# Reading mutations in a minibinder against a Ppx/GppA phosphatase

The target is a Ppx/GppA phosphatase from Betaproteobacteria, or possibly one domain of it. The site is mostly helical, and a 73-residue minibinder meets it with two helices of its own.

Target sequence: MQTENHQRYLEIRRIVPEGTAITLLHIGDQETSVATGTGSEPEKVLLLDIGSRRTAAEFFFHTPPTPGEIENAIMRVEDEVTRAREIVAAYPMLISSDVSILEIAQIAGGPAGSTLPLPIEAVEHAFALLAGHSLGRPASSAGIPGDPAFAATLLILREFMHHLRFAAISVT

Starting binder: DELRRRVQEEADRKALELRYKVTQKKDEPLRQAVLQGIREHRGAIARASDENLLAAFRPFLDMVEEALRRIRQ

Predicted starting complex, target first:
């Protein structure tokens, strides 16, 4: 776990200029890692007890998830992402290598295609499709994956960017 | 109890709708107040006895109505 997170940081640093303060986000199946630094090594690493499969398994029992399931997941995810507030404060460049975030970008772009870096407004649009699907709105059911792990990844990304005040995320 | 189930379902629907609407508004103090209010009032409803359920539900509805009014202005 720690070795994998360290390697992800080293790989990202190869393409981001040294001295640039970054926050590296990885939303894994069972945990979410947040690594921050300005140099060749991460300065801080924090593991959050939320993940695409863990969070989906804990909260999502229906297809689509019910509004109550989404609300319960949001509360859990909010509590976890806010644990990272202090370690990200001086590291404004949010970046990830997660393929699942590219999937969110494609959905958020609709017919026009993905937008990168991915702005929080696009993440909010994807969330609106999930929320509409959960509320039984037929127009919202098209265009989002039915996979509960996707819903969990989207919630984690949205809550992370919103509560920690990241306007966009770069995906490599 | 059927009443508790219906109150909780309605509260959850209104909370999710409000989260979506307030996120579309560029008003960070309102957004923070809504997020805090949802957390507090959902907790109060969950903790309320059946006898006090509607008394816990009313302040949540009042918060939702006030937030929606501010969003529409």

The binder's first helix lies across target Pro67, Ile70, Glu71, Ala131 and Leu135, while its second reaches target Asn72, Glu78, Asp79 and His162. Every structure and outcome here comes from computation, and none from a binding measurement. Each candidate is made from the best design so far, called the parent, and compared with it.

## 1. L35Y

L35Y makes the design far more likely to bind, by the model. Leu35, on the binder's second helix, rests against target His162. Tyrosine keeps that contact and also reaches target Arg158, packing against it and forming a hydrogen bond. A longer side chain with a polar tip seems to suit this spot, even though binder Asp12 loses touch with target Pro67. This candidate becomes the parent.

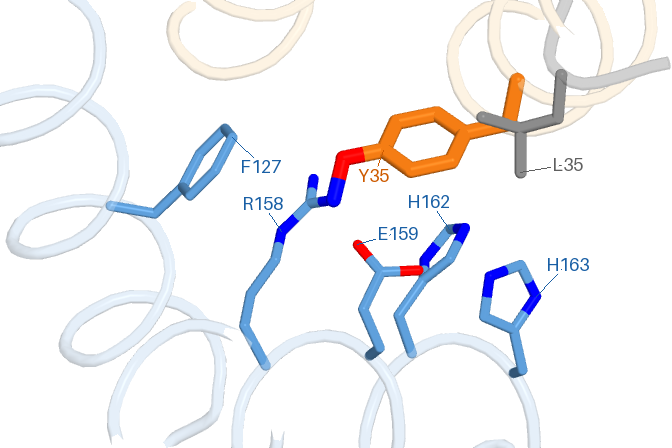
L35Y near target Arg158, His162 and His163, with the old side chain gray, the new one orange and target residues blue. Each close-up shows one of several predicted models, with close polar atoms joined by dashes; the discussion ignores those that don't recur across predictions.

## 2. D12E/A15I

With D12E/A15I, predicted binding is much less likely. In the parent's first helix, Asp12 touches target Gly68 and Ala15 touches target Glu71. The candidate cannot be placed reliably on the target. Larger side chains may crowd this close approach, but neither mutation can be blamed alone.

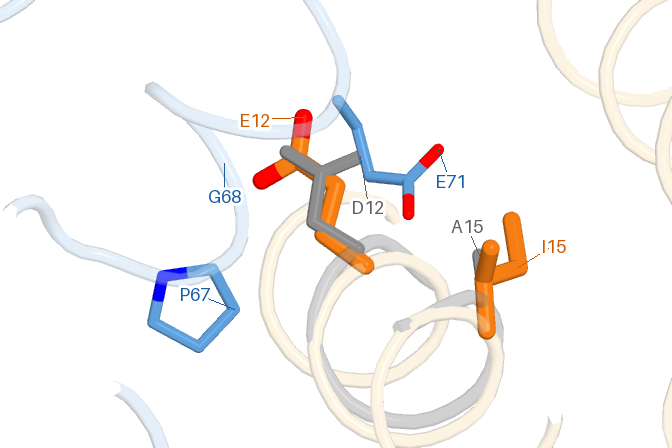
D12E/A15I beside target Pro67, Gly68 and Glu71.

## 3. R19F

R19F is far less likely to bind, according to the model. Binder Arg19, on the first helix, forms a salt bridge with target Glu71 and lies against target Ile74 and Phe127. With phenylalanine, no dependable pose emerges, plausibly because a neutral ring cannot replace the charge pairing.

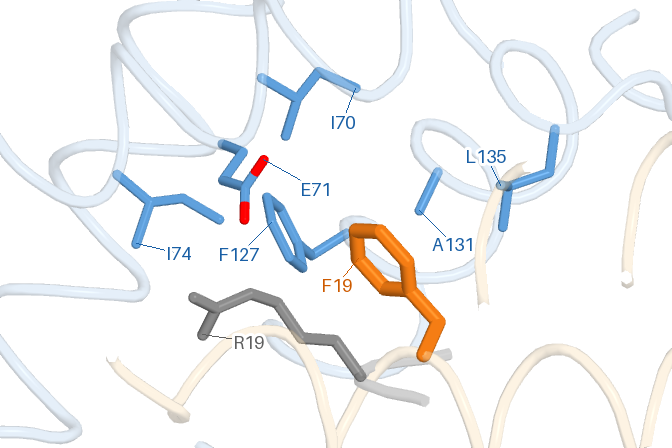
R19F among target Glu71, Ile74 and Phe127.

## 4. T23Y/R31E

For T23Y/R31E, the model finds binding more likely. On the binder's first helix, Tyr23 touches target Glu124 as threonine did. On the second, Glu31 keeps arginine's contact with target His162 and adds a hydrogen bond to it. Nearby packing shifts too, with binder Tyr35 gaining target His163 and binder Arg19 losing target Phe127. The new bond may help, but the two mutations cannot be judged separately. Both are carried forward.

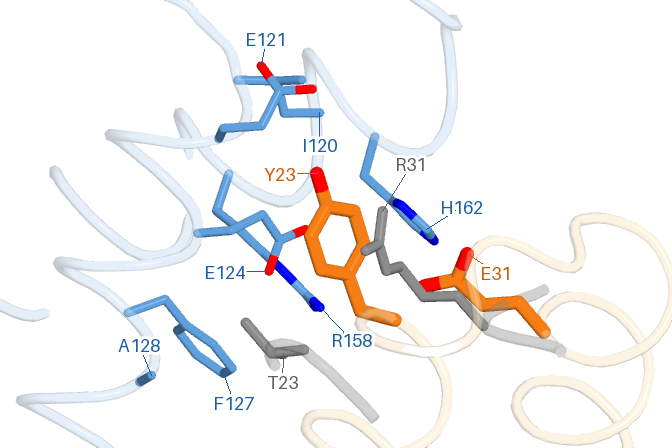
T23Y/R31E with target Glu124, Arg158 and His162.

## 5. A15G/L16N

A15G/L16N sharply lowers the modelled likelihood of binding. The parent's Leu16, on the first helix, sits among nonpolar target residues Pro67, Ile70, Ala131 and Leu135. The candidate docks differently: its Asn16 meets target Leu102, Leu116 and the backbone of Val171, while its Gly15 has no stable partner in place of alanine's contact with target Glu71. Lost hydrophobic packing, a helix loosened by glycine, or both could be responsible.

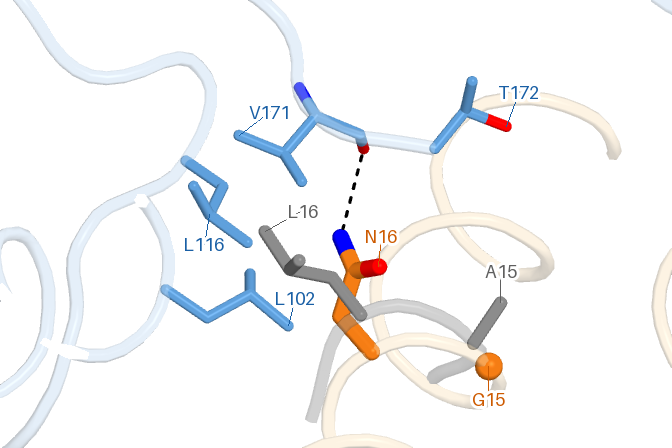
A15G/L16N, with the old binder laid onto the new pose, near target Leu102, Leu116 and Val171.

## 6. Y35F

Y35F leaves the design much less likely to bind in the model. Without its hydroxyl, the binder's ring cannot hydrogen-bond to target Arg158. It also loses target His162, keeping only His163. Since leucine also fares worse than tyrosine here, the polar tip appears to matter.

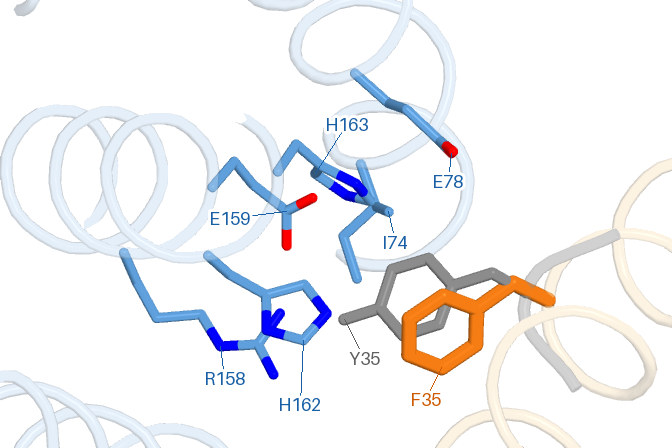
Y35F next to target Arg158, His162 and His163.

## 7. R42N

After R42N, binding is predicted to be far less likely. Arg42, on the binder's second helix, leans on target Glu71 and hydrogen-bonds to target Asn72. Asparagine only grazes target Glu71 and Met75, and is probably too short for the job. Binder Glu31 also trades its hydrogen bond to target His162 for a salt bridge with target Arg158, while coming close to the target's like-charged Glu124.

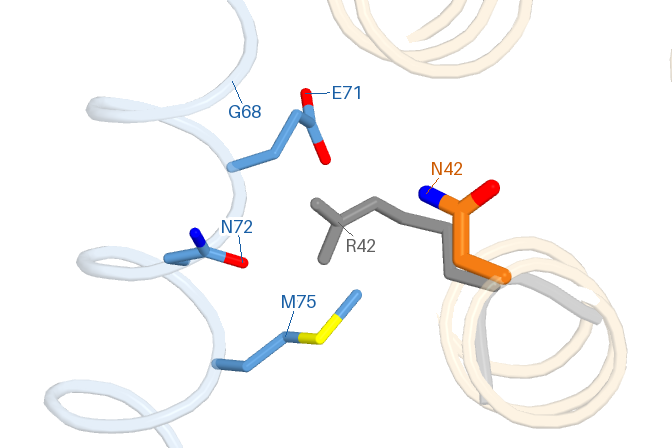
R42N facing target Glu71, Asn72 and Met75.

## 8. R39Y

R39Y is less likely to bind than the parent, by the model. Binder Arg39, on the second helix, touches target Met75 and forms salt bridges with target Glu78 and Asp79. Tyrosine keeps only the methionine contact, which suggests that this acidic patch favors a positive partner. Binder Glu31 again loses its hydrogen bond to target His162.

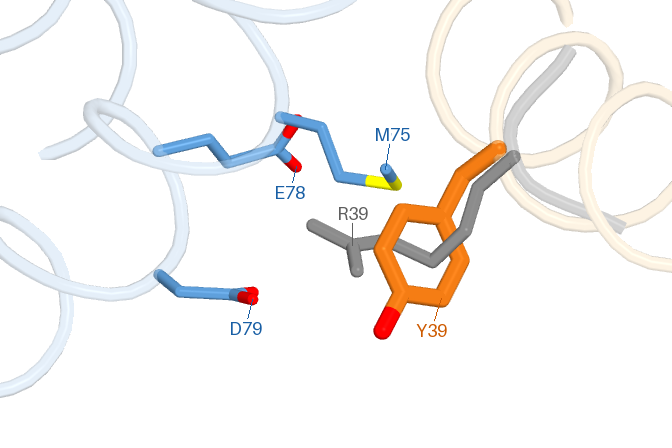
R39Y opposite target Met75, Glu78 and Asp79.

## 9. D12M

D12M brings a large drop in the predicted chance of binding. Binder Asp12 contacts target Pro67 and Gly68, whereas methionine contacts Gly68 and Glu71. Target Glu71 gains a salt bridge with binder Arg42 but loses its hydrogen bond to the backbone of binder Leu16. A longer side chain may disturb the fit here, as glutamate may in candidate 2.

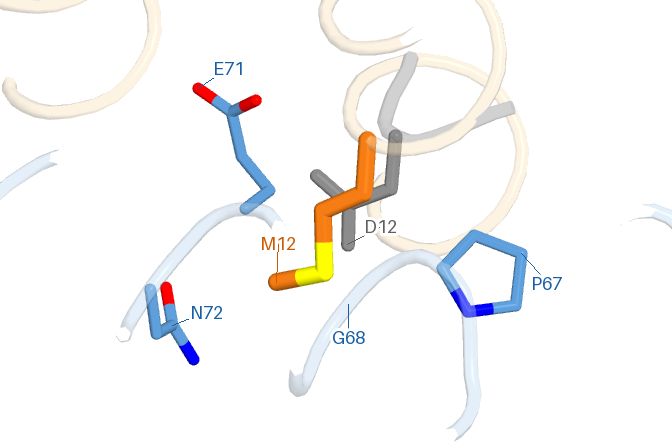
D12M alongside target Pro67, Gly68 and Glu71.

## 10. I38H

With I38H, the model considers binding far less likely. Ile38, on the binder's second helix, hardly reaches target Glu71. Histidine packs against that glutamate and hydrogen-bonds to it, while binder Arg42 loses its own packing there. These contacts do not readily explain so large a decline.

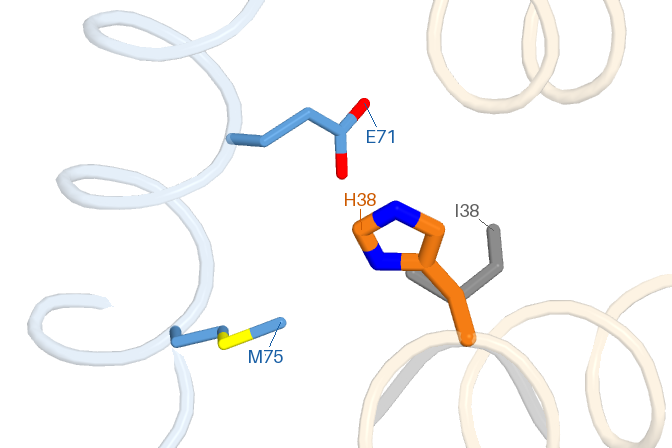
I38H near target Glu71 and Met75.

## 11. Y20L

Y20L raises the modelled likelihood of binding. Tyr20, on the binder's first helix, touches target Ala128, whereas leucine fits against target Phe127, Ala128 and Ala131. Binder Glu17 also picks up target Leu135. The smaller, branched side chain seems a better match for this nonpolar surface. This candidate becomes the parent.

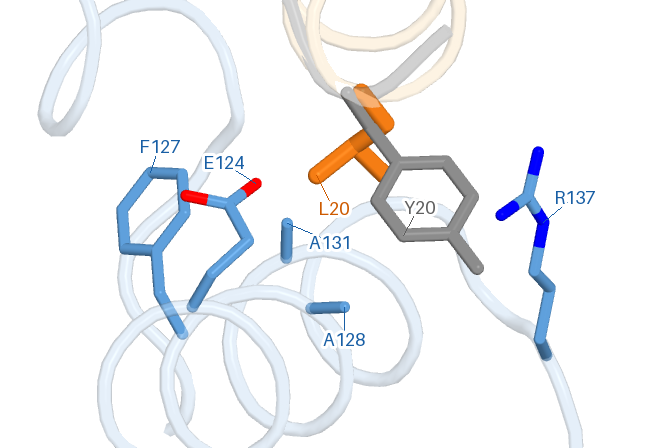
Y20L against target Phe127, Ala128 and Ala131.

## 12. L16F

L16F is much less likely to bind, the model predicts. Phenylalanine retains all of leucine's partners and adds packing against target Glu71. Elsewhere, binder Arg13 loses target Pro67, binder Leu20 loses target Ala128, and binder Tyr35 loses its hydrogen bond to target Arg158. The bulkier ring may fit only by shifting the rest of the binder.

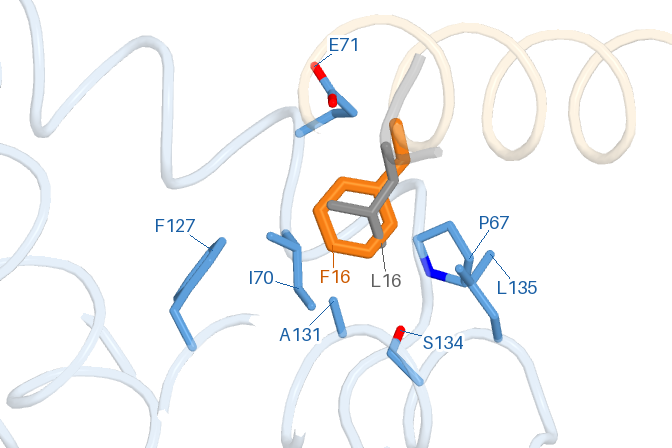
L16F amid target Pro67, Ile70, Phe127, Ala131 and Leu135.

## 13. L16H

For L16H, computed binding is far less likely. Histidine stays in leucine's place and hydrogen-bonds to target Glu71, but both it and binder Leu20 lose target Phe127. Binder Arg13 parts from target Pro67 and Leu135, and a new salt bridge from binder Lys26 to target Glu124 does not compensate. Together with L16F, this suggests that the patch prefers leucine's shape to a flat ring.

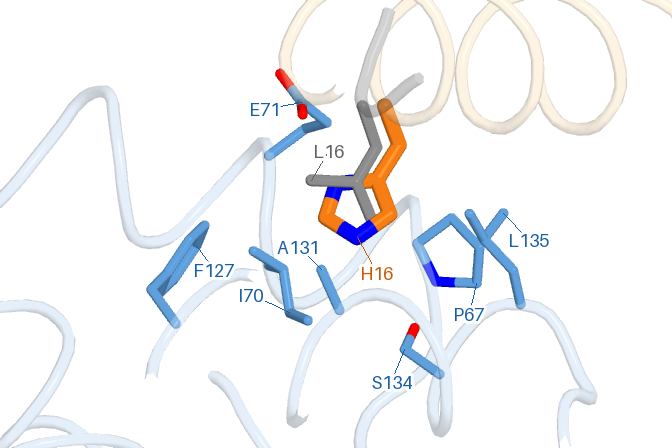
L16H amid target Ile70, Glu71, Phe127 and Leu135.

## 14. R13V

R13V greatly reduces the chance of binding in the model. Arg13, on the binder's first helix, lies against target Pro67 and Leu135, and with valine the binder has no trustworthy placement. Valine is shorter and less suited to a helix, either of which could contribute.

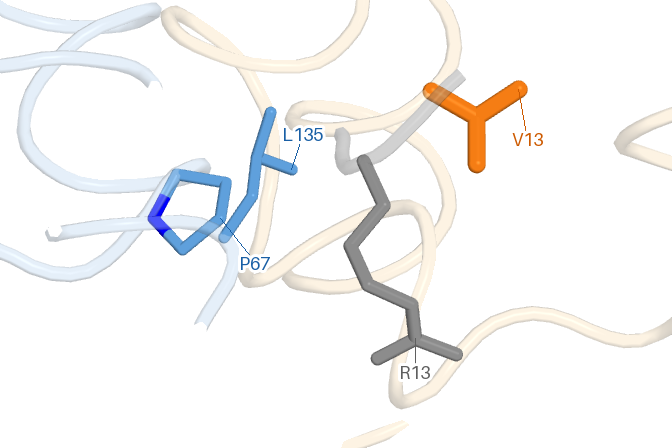
R13V, laid onto the parent's pose, beside target Pro67 and Leu135.

## 15. I38K

I38K makes predicted binding much less likely. Where isoleucine only brushes target Glu71, lysine forms a salt bridge. However, the hydrogen bonds from binder Leu16's backbone to target Glu71 and from binder Tyr35 to target Arg158 disappear, and binder Arg19 approaches the like-charged Arg158. As with histidine, an extra partner for target Glu71 may upset existing interactions.

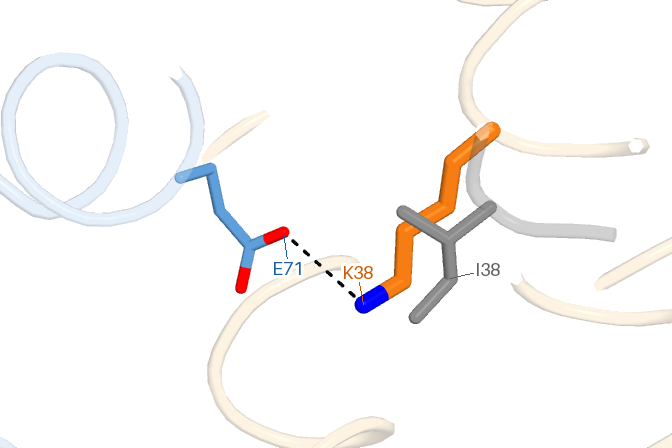
I38K with target Glu71.

## The resulting design

The best design is candidate 11, which carries Y20L/T23Y/R31E/L35Y. By the model, it is far more likely to bind than the starting binder, and its interface is predicted with confidence.

Final binder: DELRRRVQEEADRKALELRLKVYQKKDEPLEQAVYQGIREHRGAIARASDENLLAAFRPFLDMVEEALRRIRQ

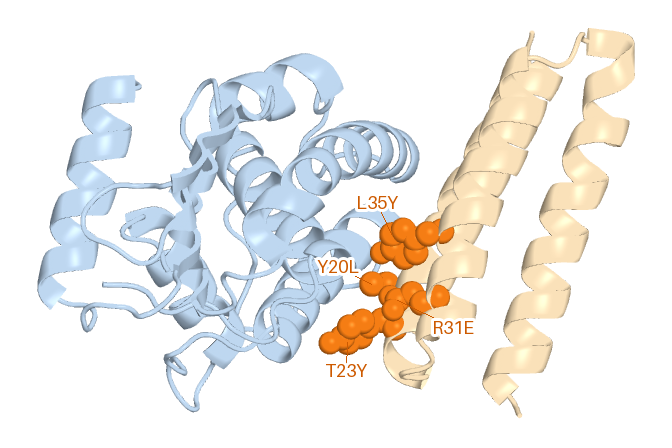
The final complex, with the target pale blue, the binder pale orange and the side chains that differ from the start as orange spheres.

## What this target wants

On the binder's first helix, the predictions favor leucines at positions 16 and 20, covering the nonpolar surface around target Phe127 and Ala131. Beside them, they favor short side chains at 12 and 15, the long Arg13, and Arg19 paired with target Glu71.

On the second helix, they favor polar side chains with reach: Tyr35 for its hydrogen bond to target Arg158, Arg39 for target Glu78 and Asp79, and Arg42 for target Asn72. Binder Tyr23 and Glu31 are supported only as a pair.

The predictions argue against rings at binder position 16, removing the hydroxyl at 35, replacing those arginines with the neutral residues tried, and placing histidine or lysine at 38. An added hydrogen bond or salt bridge is best weighed against whatever the rest of the modelled interface gives up.